# Shaping a minibinder against Holliday junction resolvase

A phenylalanine sits in a loop of Holliday junction resolvase, an enzyme that cuts four-way DNA junctions. Together with nearby tryptophans and aliphatic side chains, it forms the largely hydrophobic site that this 72-residue minibinder was modelled against.

Target sequence: MSSRKGYRSELEAVHEYEKRGWTVYKPQKTSKFGTQDIFGMFDLIALSPDGSEIHFVQVKSNSTHGFLKKLKDWREKHKVKKVEWRLMVRLDARKHETKWRIYR

Starting binder: MSDSLKFLLEIARAVIAVFMKRFKKQGVSDEDRRVKIEIDPKTNKLTLEFRGKNPDGSPRVYERYEFTDNSS

A model of the two together, with the target as the first chain:
């Protein structure tokens, strides 16, 4: 299980997508095959309302935690039509809304 | 099986999972949810087609994807 802050960030990312009408699937972890989610890299998959876009998303809190280089290398190797490989970093909002930094 | 085909199959599994979640939310019955999967190992292409029926019973395609692992 991710940290409490990391878990909250994943839930907030799900909510952000669902508010926009996207369908989000978050794979269940299993001890035998899965401390990691999709490809061992992504926490969730999101499908646009019209089905034309598919996002594979890693969620982090406060910083990229070194994932940005991994994402860049992955993106260069895997170019798939309709698929976006994305890092979303949750920044603590100062007042009343969550701020996101999105790398794609 | 090639690494490229293994990669495409993992994409297919993830896309099927999220689409089936959407069908469940929309109330689409199990008998109306069909997934056609075609693999062409010569071109490293995987096709997914999500099929069902319209209210009048005629065939319906909800979405079709063609995935190719191409880095160029």

No experimental measurements went into this work, so every structure and binding effect is a computational prediction.

In the starting model, the binder's first helix ran from the target's Phe39 and Trp85, past Phe56 and Ile54, to Thr23 and Leu47. The binder's third strand and the loop after it lay alongside, near the target's Ile54, His78 and Val80. Each mutant carried one replacement in the binder and was compared with the running best, which was initially the starting design.

## 1. E66T in the third strand

The predicted effect of E66T on binding, judged against the running best, was neutral. Neither glutamate nor threonine made lasting contact with the target from this position. Elsewhere, the binder's Ser71 settled against the target's Lys77, with no evident benefit. The starting design stayed in place.

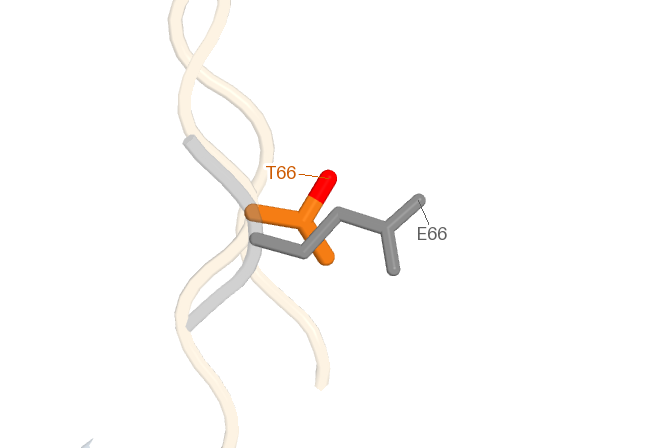
E66T, with no target residue near enough to draw; in these close-ups the old side chain is gray, the new one orange and target residues blue. In every panel, a dashed line is a polar contact in that particular model; the text goes by what most predictions agree on, which may be fewer bonds.

## 2. V18S in the first helix

Put simply, V18S was predicted to make the binder stick far less tightly. Val18 had nestled among the target's Thr23, Val24, Tyr25, Ile45 and Leu47, and with serine the complex could not be modelled with confidence. A small polar side chain probably made a poor substitute for valine's branched hydrocarbon in this mostly greasy patch. Valine was retained.

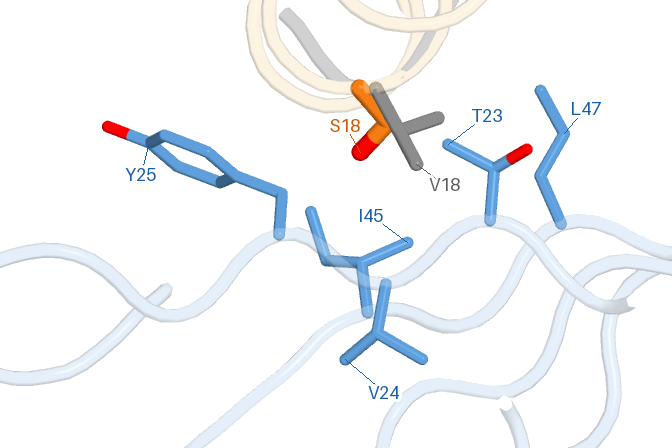
V18S beside the target's Thr23, Val24, Tyr25, Ile45 and Leu47.

## 3. N70M in the tail loop

The N70M mutant was expected to bind on par with the running best. Asn70 had only grazed the target's Lys79, whereas methionine lay against it and formed a backbone-to-backbone hydrogen bond. The binder's Ser71 also touched the target's Lys77 and hydrogen-bonded to its backbone. These additions at the edge of the site apparently counted for little, and the replacement was not kept.

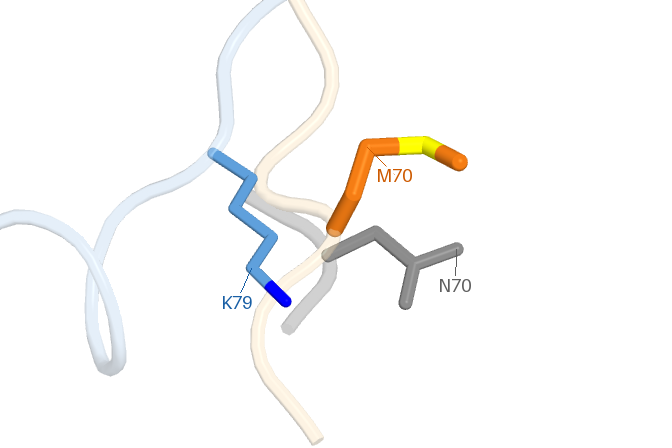
N70M beside the target's Lys79.

## 4. V15F in the first helix

Here V15F lowered predicted binding. Val15 had rested on the target's Ile54, and phenylalanine reached both Ile54 and Val83. The binder's Ala14 also picked up the target's Ile45, but there were losses nearby: the binder's Tyr65 and Phe67 left Ile54, and its Val18 left the target's Val24. The bulky ring seems to have crowded out neighbours that already fitted well, so valine stayed.

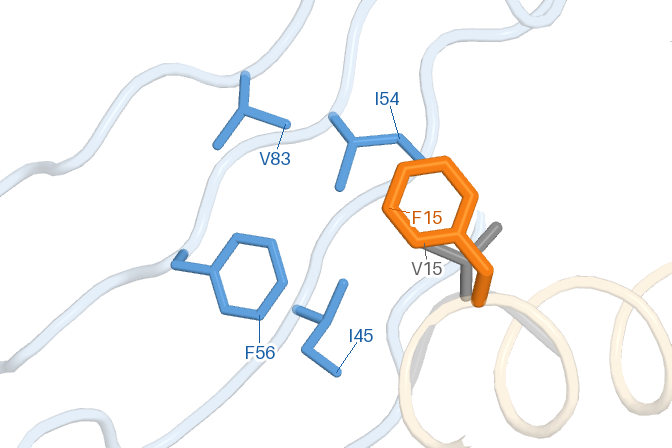
V15F among the target's Ile45, Ile54, Phe56 and Val83.

## 5. E63A in the third strand

Judged against the running best, E63A had a neutral effect on computed binding. Glu63 had formed a salt bridge with the target's Lys82, which alanine could not replace, while the binder's Phe67 gained contact with the target's Val83. Surface salt bridges often contribute little because water solvates both charges well, and that may have applied here. The starting design remained the running best.

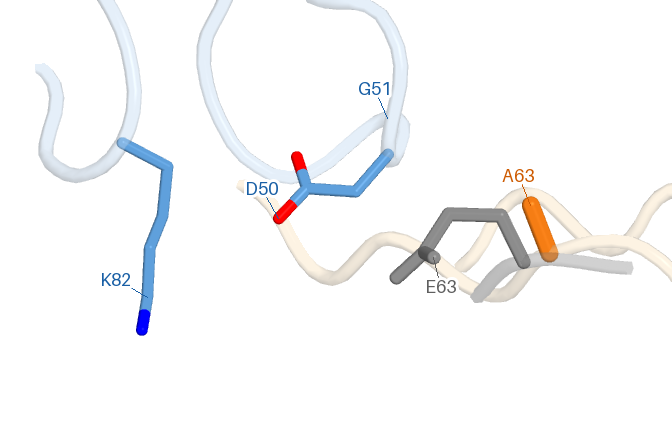
E63A near the target's Asp50, Gly51 and Lys82.

## 6. I11L in the first helix

In plain terms, I11L was predicted to make the binder hold the target more tightly. Ile11 had touched the target's Phe39, Phe56 and Trp85, and leucine kept the phenylalanines but lost the tryptophan. Meanwhile, the binder's Glu10 gained a hydrogen bond to the backbone of Phe39, and its Phe67 and Ser71 met the target's Val83 and Lys77, respectively.

Those last contacts had also appeared in neutral mutants, so they were unlikely to be the whole explanation. Leucine branches farther from the backbone than isoleucine and generally suits helices better, which may have let the helix seat more comfortably. This mutant became the running best.

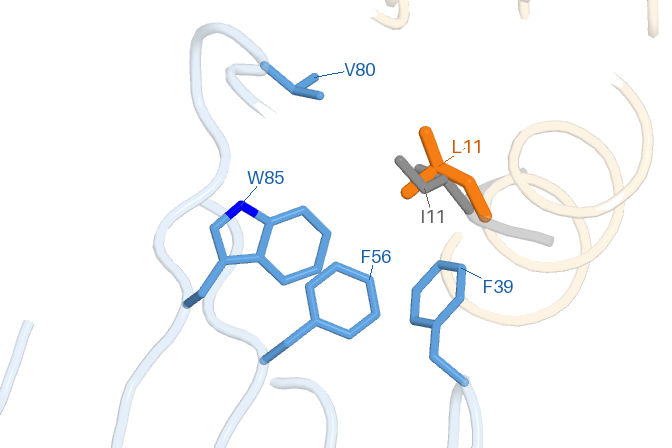
I11L among the target's Phe39, Phe56, Val80 and Trp85.

## 7. S71W in the tail loop

The S71W mutant was expected to bind about as well as the running best, now the I11L design. Ser71 had leaned on the target's Lys77, while tryptophan found no stable partner. A large hydrophobic ring presumably offered nothing without a surface to bury itself against. Serine was kept.

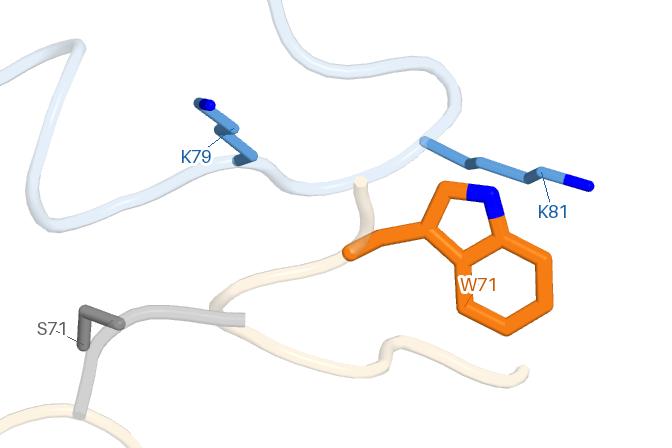
S71W near the target's Lys79 and Lys81, with the old binder laid onto the new pose.

## 8. P41E in a loop away from the interface

Here P41E kept predicted binding steady. Neither proline nor glutamate engaged the target, although the binder's Ser71 gained a hydrogen bond to the backbone of the target's Lys77. Trading a rigid residue for a flexible, charged one seemed to matter little this far from the site. The running best was unchanged.

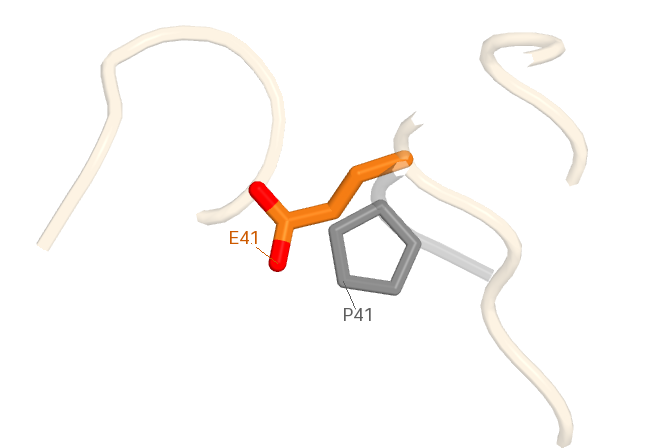
P41E, with no target residue close enough to be drawn.

## 9. F7S in the first helix

The predicted effect of F7S, relative to the running best, was a large reduction in binding. Phe7 had filled a pocket lined by the target's Phe39, Trp74, His78, Val80 and Trp85. Serine only brushed Phe39 and His78. Removing the ring probably left this aromatic-rich hollow empty and gave up much buried hydrophobic surface. Phenylalanine stayed.

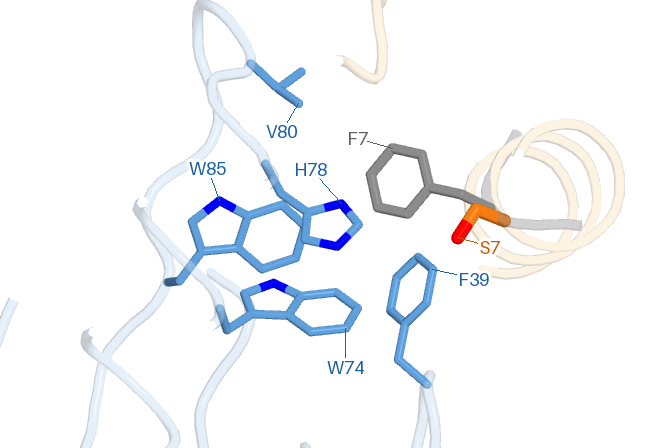
F7S among the target's Phe39, Trp74, His78, Val80 and Trp85.

## 10. E10S in the first helix

Put simply, E10S left the binder predicted to stick much as before. Glu10 had lain against the target's Phe39 and hydrogen-bonded to its backbone. Serine preserved the contact but lost the bond, which suggested that this bond was not the main source of the earlier gain from I11L. The replacement was not carried forward.

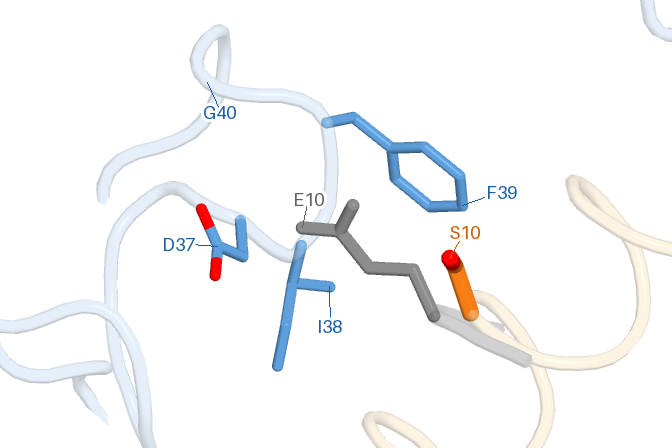
E10S beside the target's Asp37, Ile38, Phe39 and Gly40.

## 11. D69H in the tail loop

The D69H mutant was expected to match the running best in binding. Aspartate and histidine each touched the target's His78 and hydrogen-bonded to it, so a negative charge did not appear necessary. The binder's Ser71 slipped off the target's Lys77 at no apparent cost. Aspartate remained in the design.

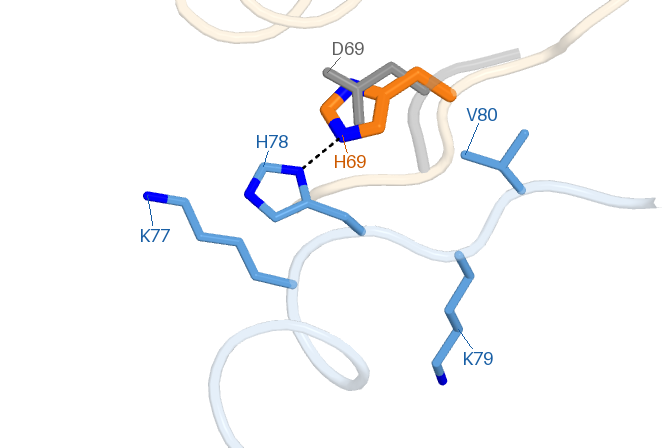
D69H beside the target's Lys77, His78, Lys79 and Val80.

## 12. F7T in the first helix

Here F7T sharply lowered predicted binding. Threonine touched the target's Phe39 but could not reach Trp74, His78, Val80 or Trp85 as the ring had. The binder's Val18 and Phe67 also lost the target's Val24 and Ile54, respectively, and a regained salt bridge from the binder's Glu63 to the target's Lys82 did not compensate. Like serine, threonine was probably too small and polar for the pocket, and Phe7 was retained.

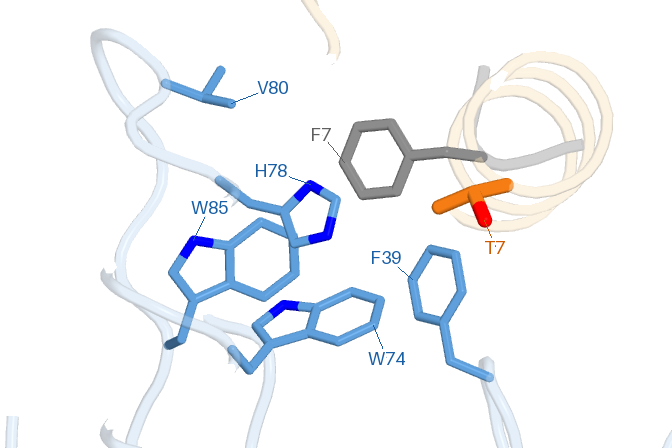
F7T among the target's Phe39, Trp74, His78, Val80 and Trp85.

## 13. N70A in the tail loop

Against the running best, the computed effect of N70A on binding was neutral. Where asparagine had skimmed the target's Lys79, alanine formed a backbone-to-backbone hydrogen bond with it, just as methionine had. Such a bond needs no particular side chain, which may be why such different residues behaved alike. Asparagine stayed.

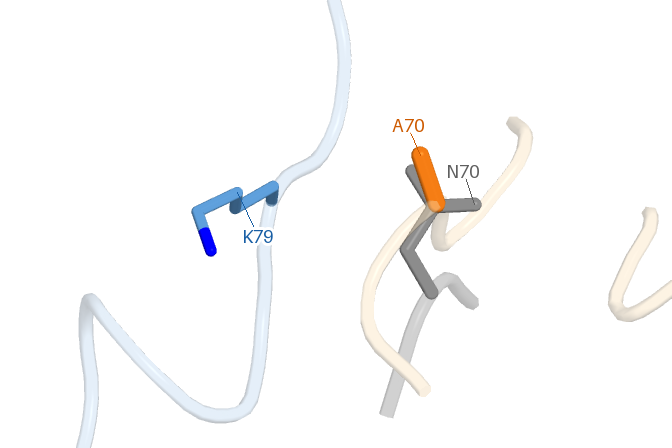
N70A beside the target's Lys79.

## 14. E10D in the first helix

In short, E10D was predicted to leave the binder's grip about the same. The shorter aspartate still touched the target's Phe39 but lost glutamate's hydrogen bond to that backbone, while the binder's Ala14 gained contact with the target's Ile45. As with serine, the bond appeared dispensable. The I11L design remained the running best.

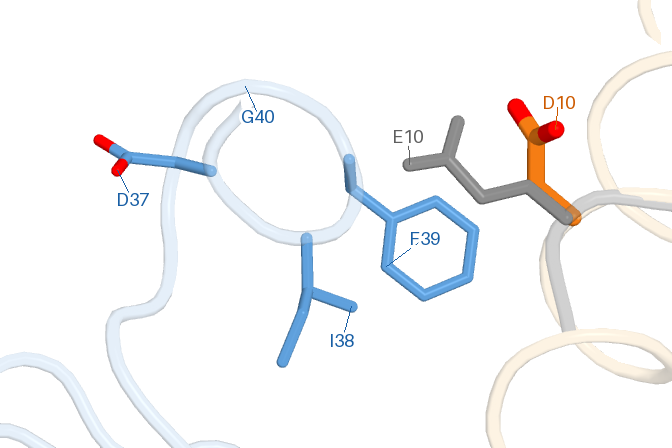
E10D beside the target's Asp37, Ile38, Phe39 and Gly40.

## 15. R22Y in the first helix

The R22Y mutant was expected to bind more strongly than the running best. Arg22 had touched the target's Thr23, Leu47 and Pro49, with hydrogen bonds to Thr23 and to the backbones of Leu47, Ser48 and Pro49. Tyrosine gave up those bonds and simply lay against Thr23 and Leu47, while the binder's Lys25 took over hydrogen bonding to Thr23.

The contacts alone did not explain the gain. One possibility is that a flat ring covered the hydrophobic Leu47 at less cost than pinning down a flexible, charged arginine. I11L/R22Y became the running best.

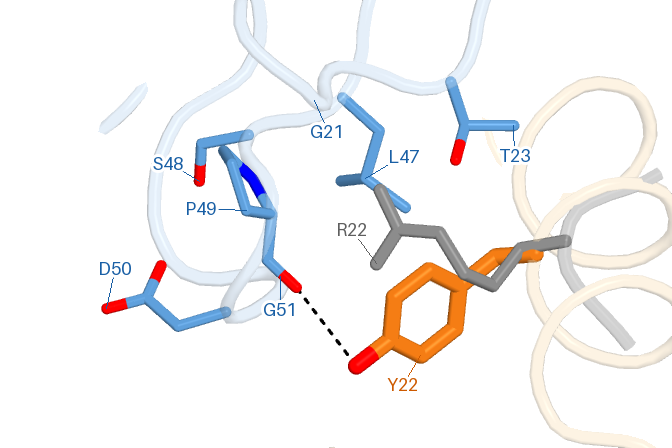
R22Y near the target's Thr23, Leu47, Ser48 and Pro49.

## 16. S71Q in the tail loop

Here S71Q held predicted binding level. Serine had rested against the target's Lys77, and the longer glutamine made only glancing contact with Lys77 and His78. As with tryptophan, the side chain at this position near the chain's end seemed to matter little. The replacement was not adopted.

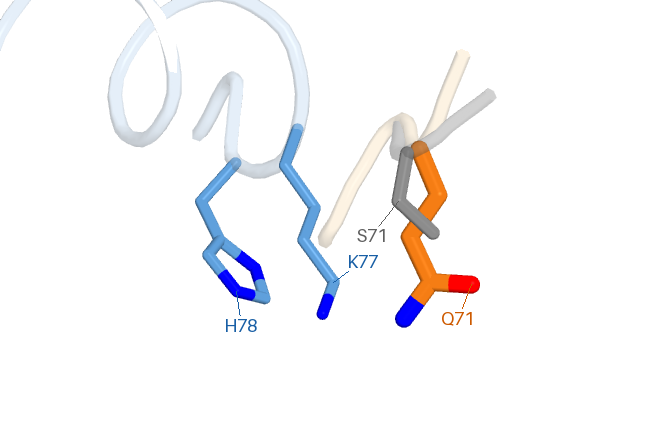
S71Q beside the target's Lys77 and His78.

## What this target wants from a binder

The best design overall was I11L/R22Y. It was predicted to bind far better than the starting design, and its interface was modelled with confidence.

Final binder: MSDSLKFLLELARAVIAVFMKYFKKQGVSDEDRRVKIEIDPKTNKLTLEFRGKNPDGSPRVYERYEFTDNSS

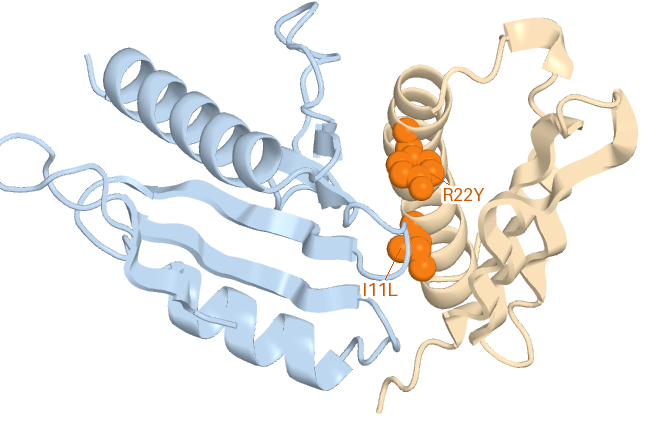
The final complex, with the target pale blue, the binder pale orange and the side chains changed by I11L/R22Y as orange spheres.

The predictions favored well-fitted hydrophobic side chains along the binder's first helix. Position 7 called for a large ring such as phenylalanine in the pocket formed by the target's Phe39, Trp74, His78, Val80 and Trp85. Position 18 suited valine, amid the target's Tyr25, Ile45 and Leu47. Leucine was preferred to isoleucine at position 11, against the target's Phe56, and tyrosine to arginine at position 22, against the target's Thr23 and Leu47. Position 15 did better with a compact valine, which seemed to leave room for the binder's Tyr65 and Phe67 on the target's Ile54, although those aromatic residues were never varied themselves.

Binder positions 10, 41, 63, 66 and 69 to 71 tolerated every replacement tried, and peripheral hydrogen bonds and salt bridges came and went with little predicted effect. The changes to avoid, according to the predictions, were small polar residues at positions 7 and 18 and a bulky ring at position 15.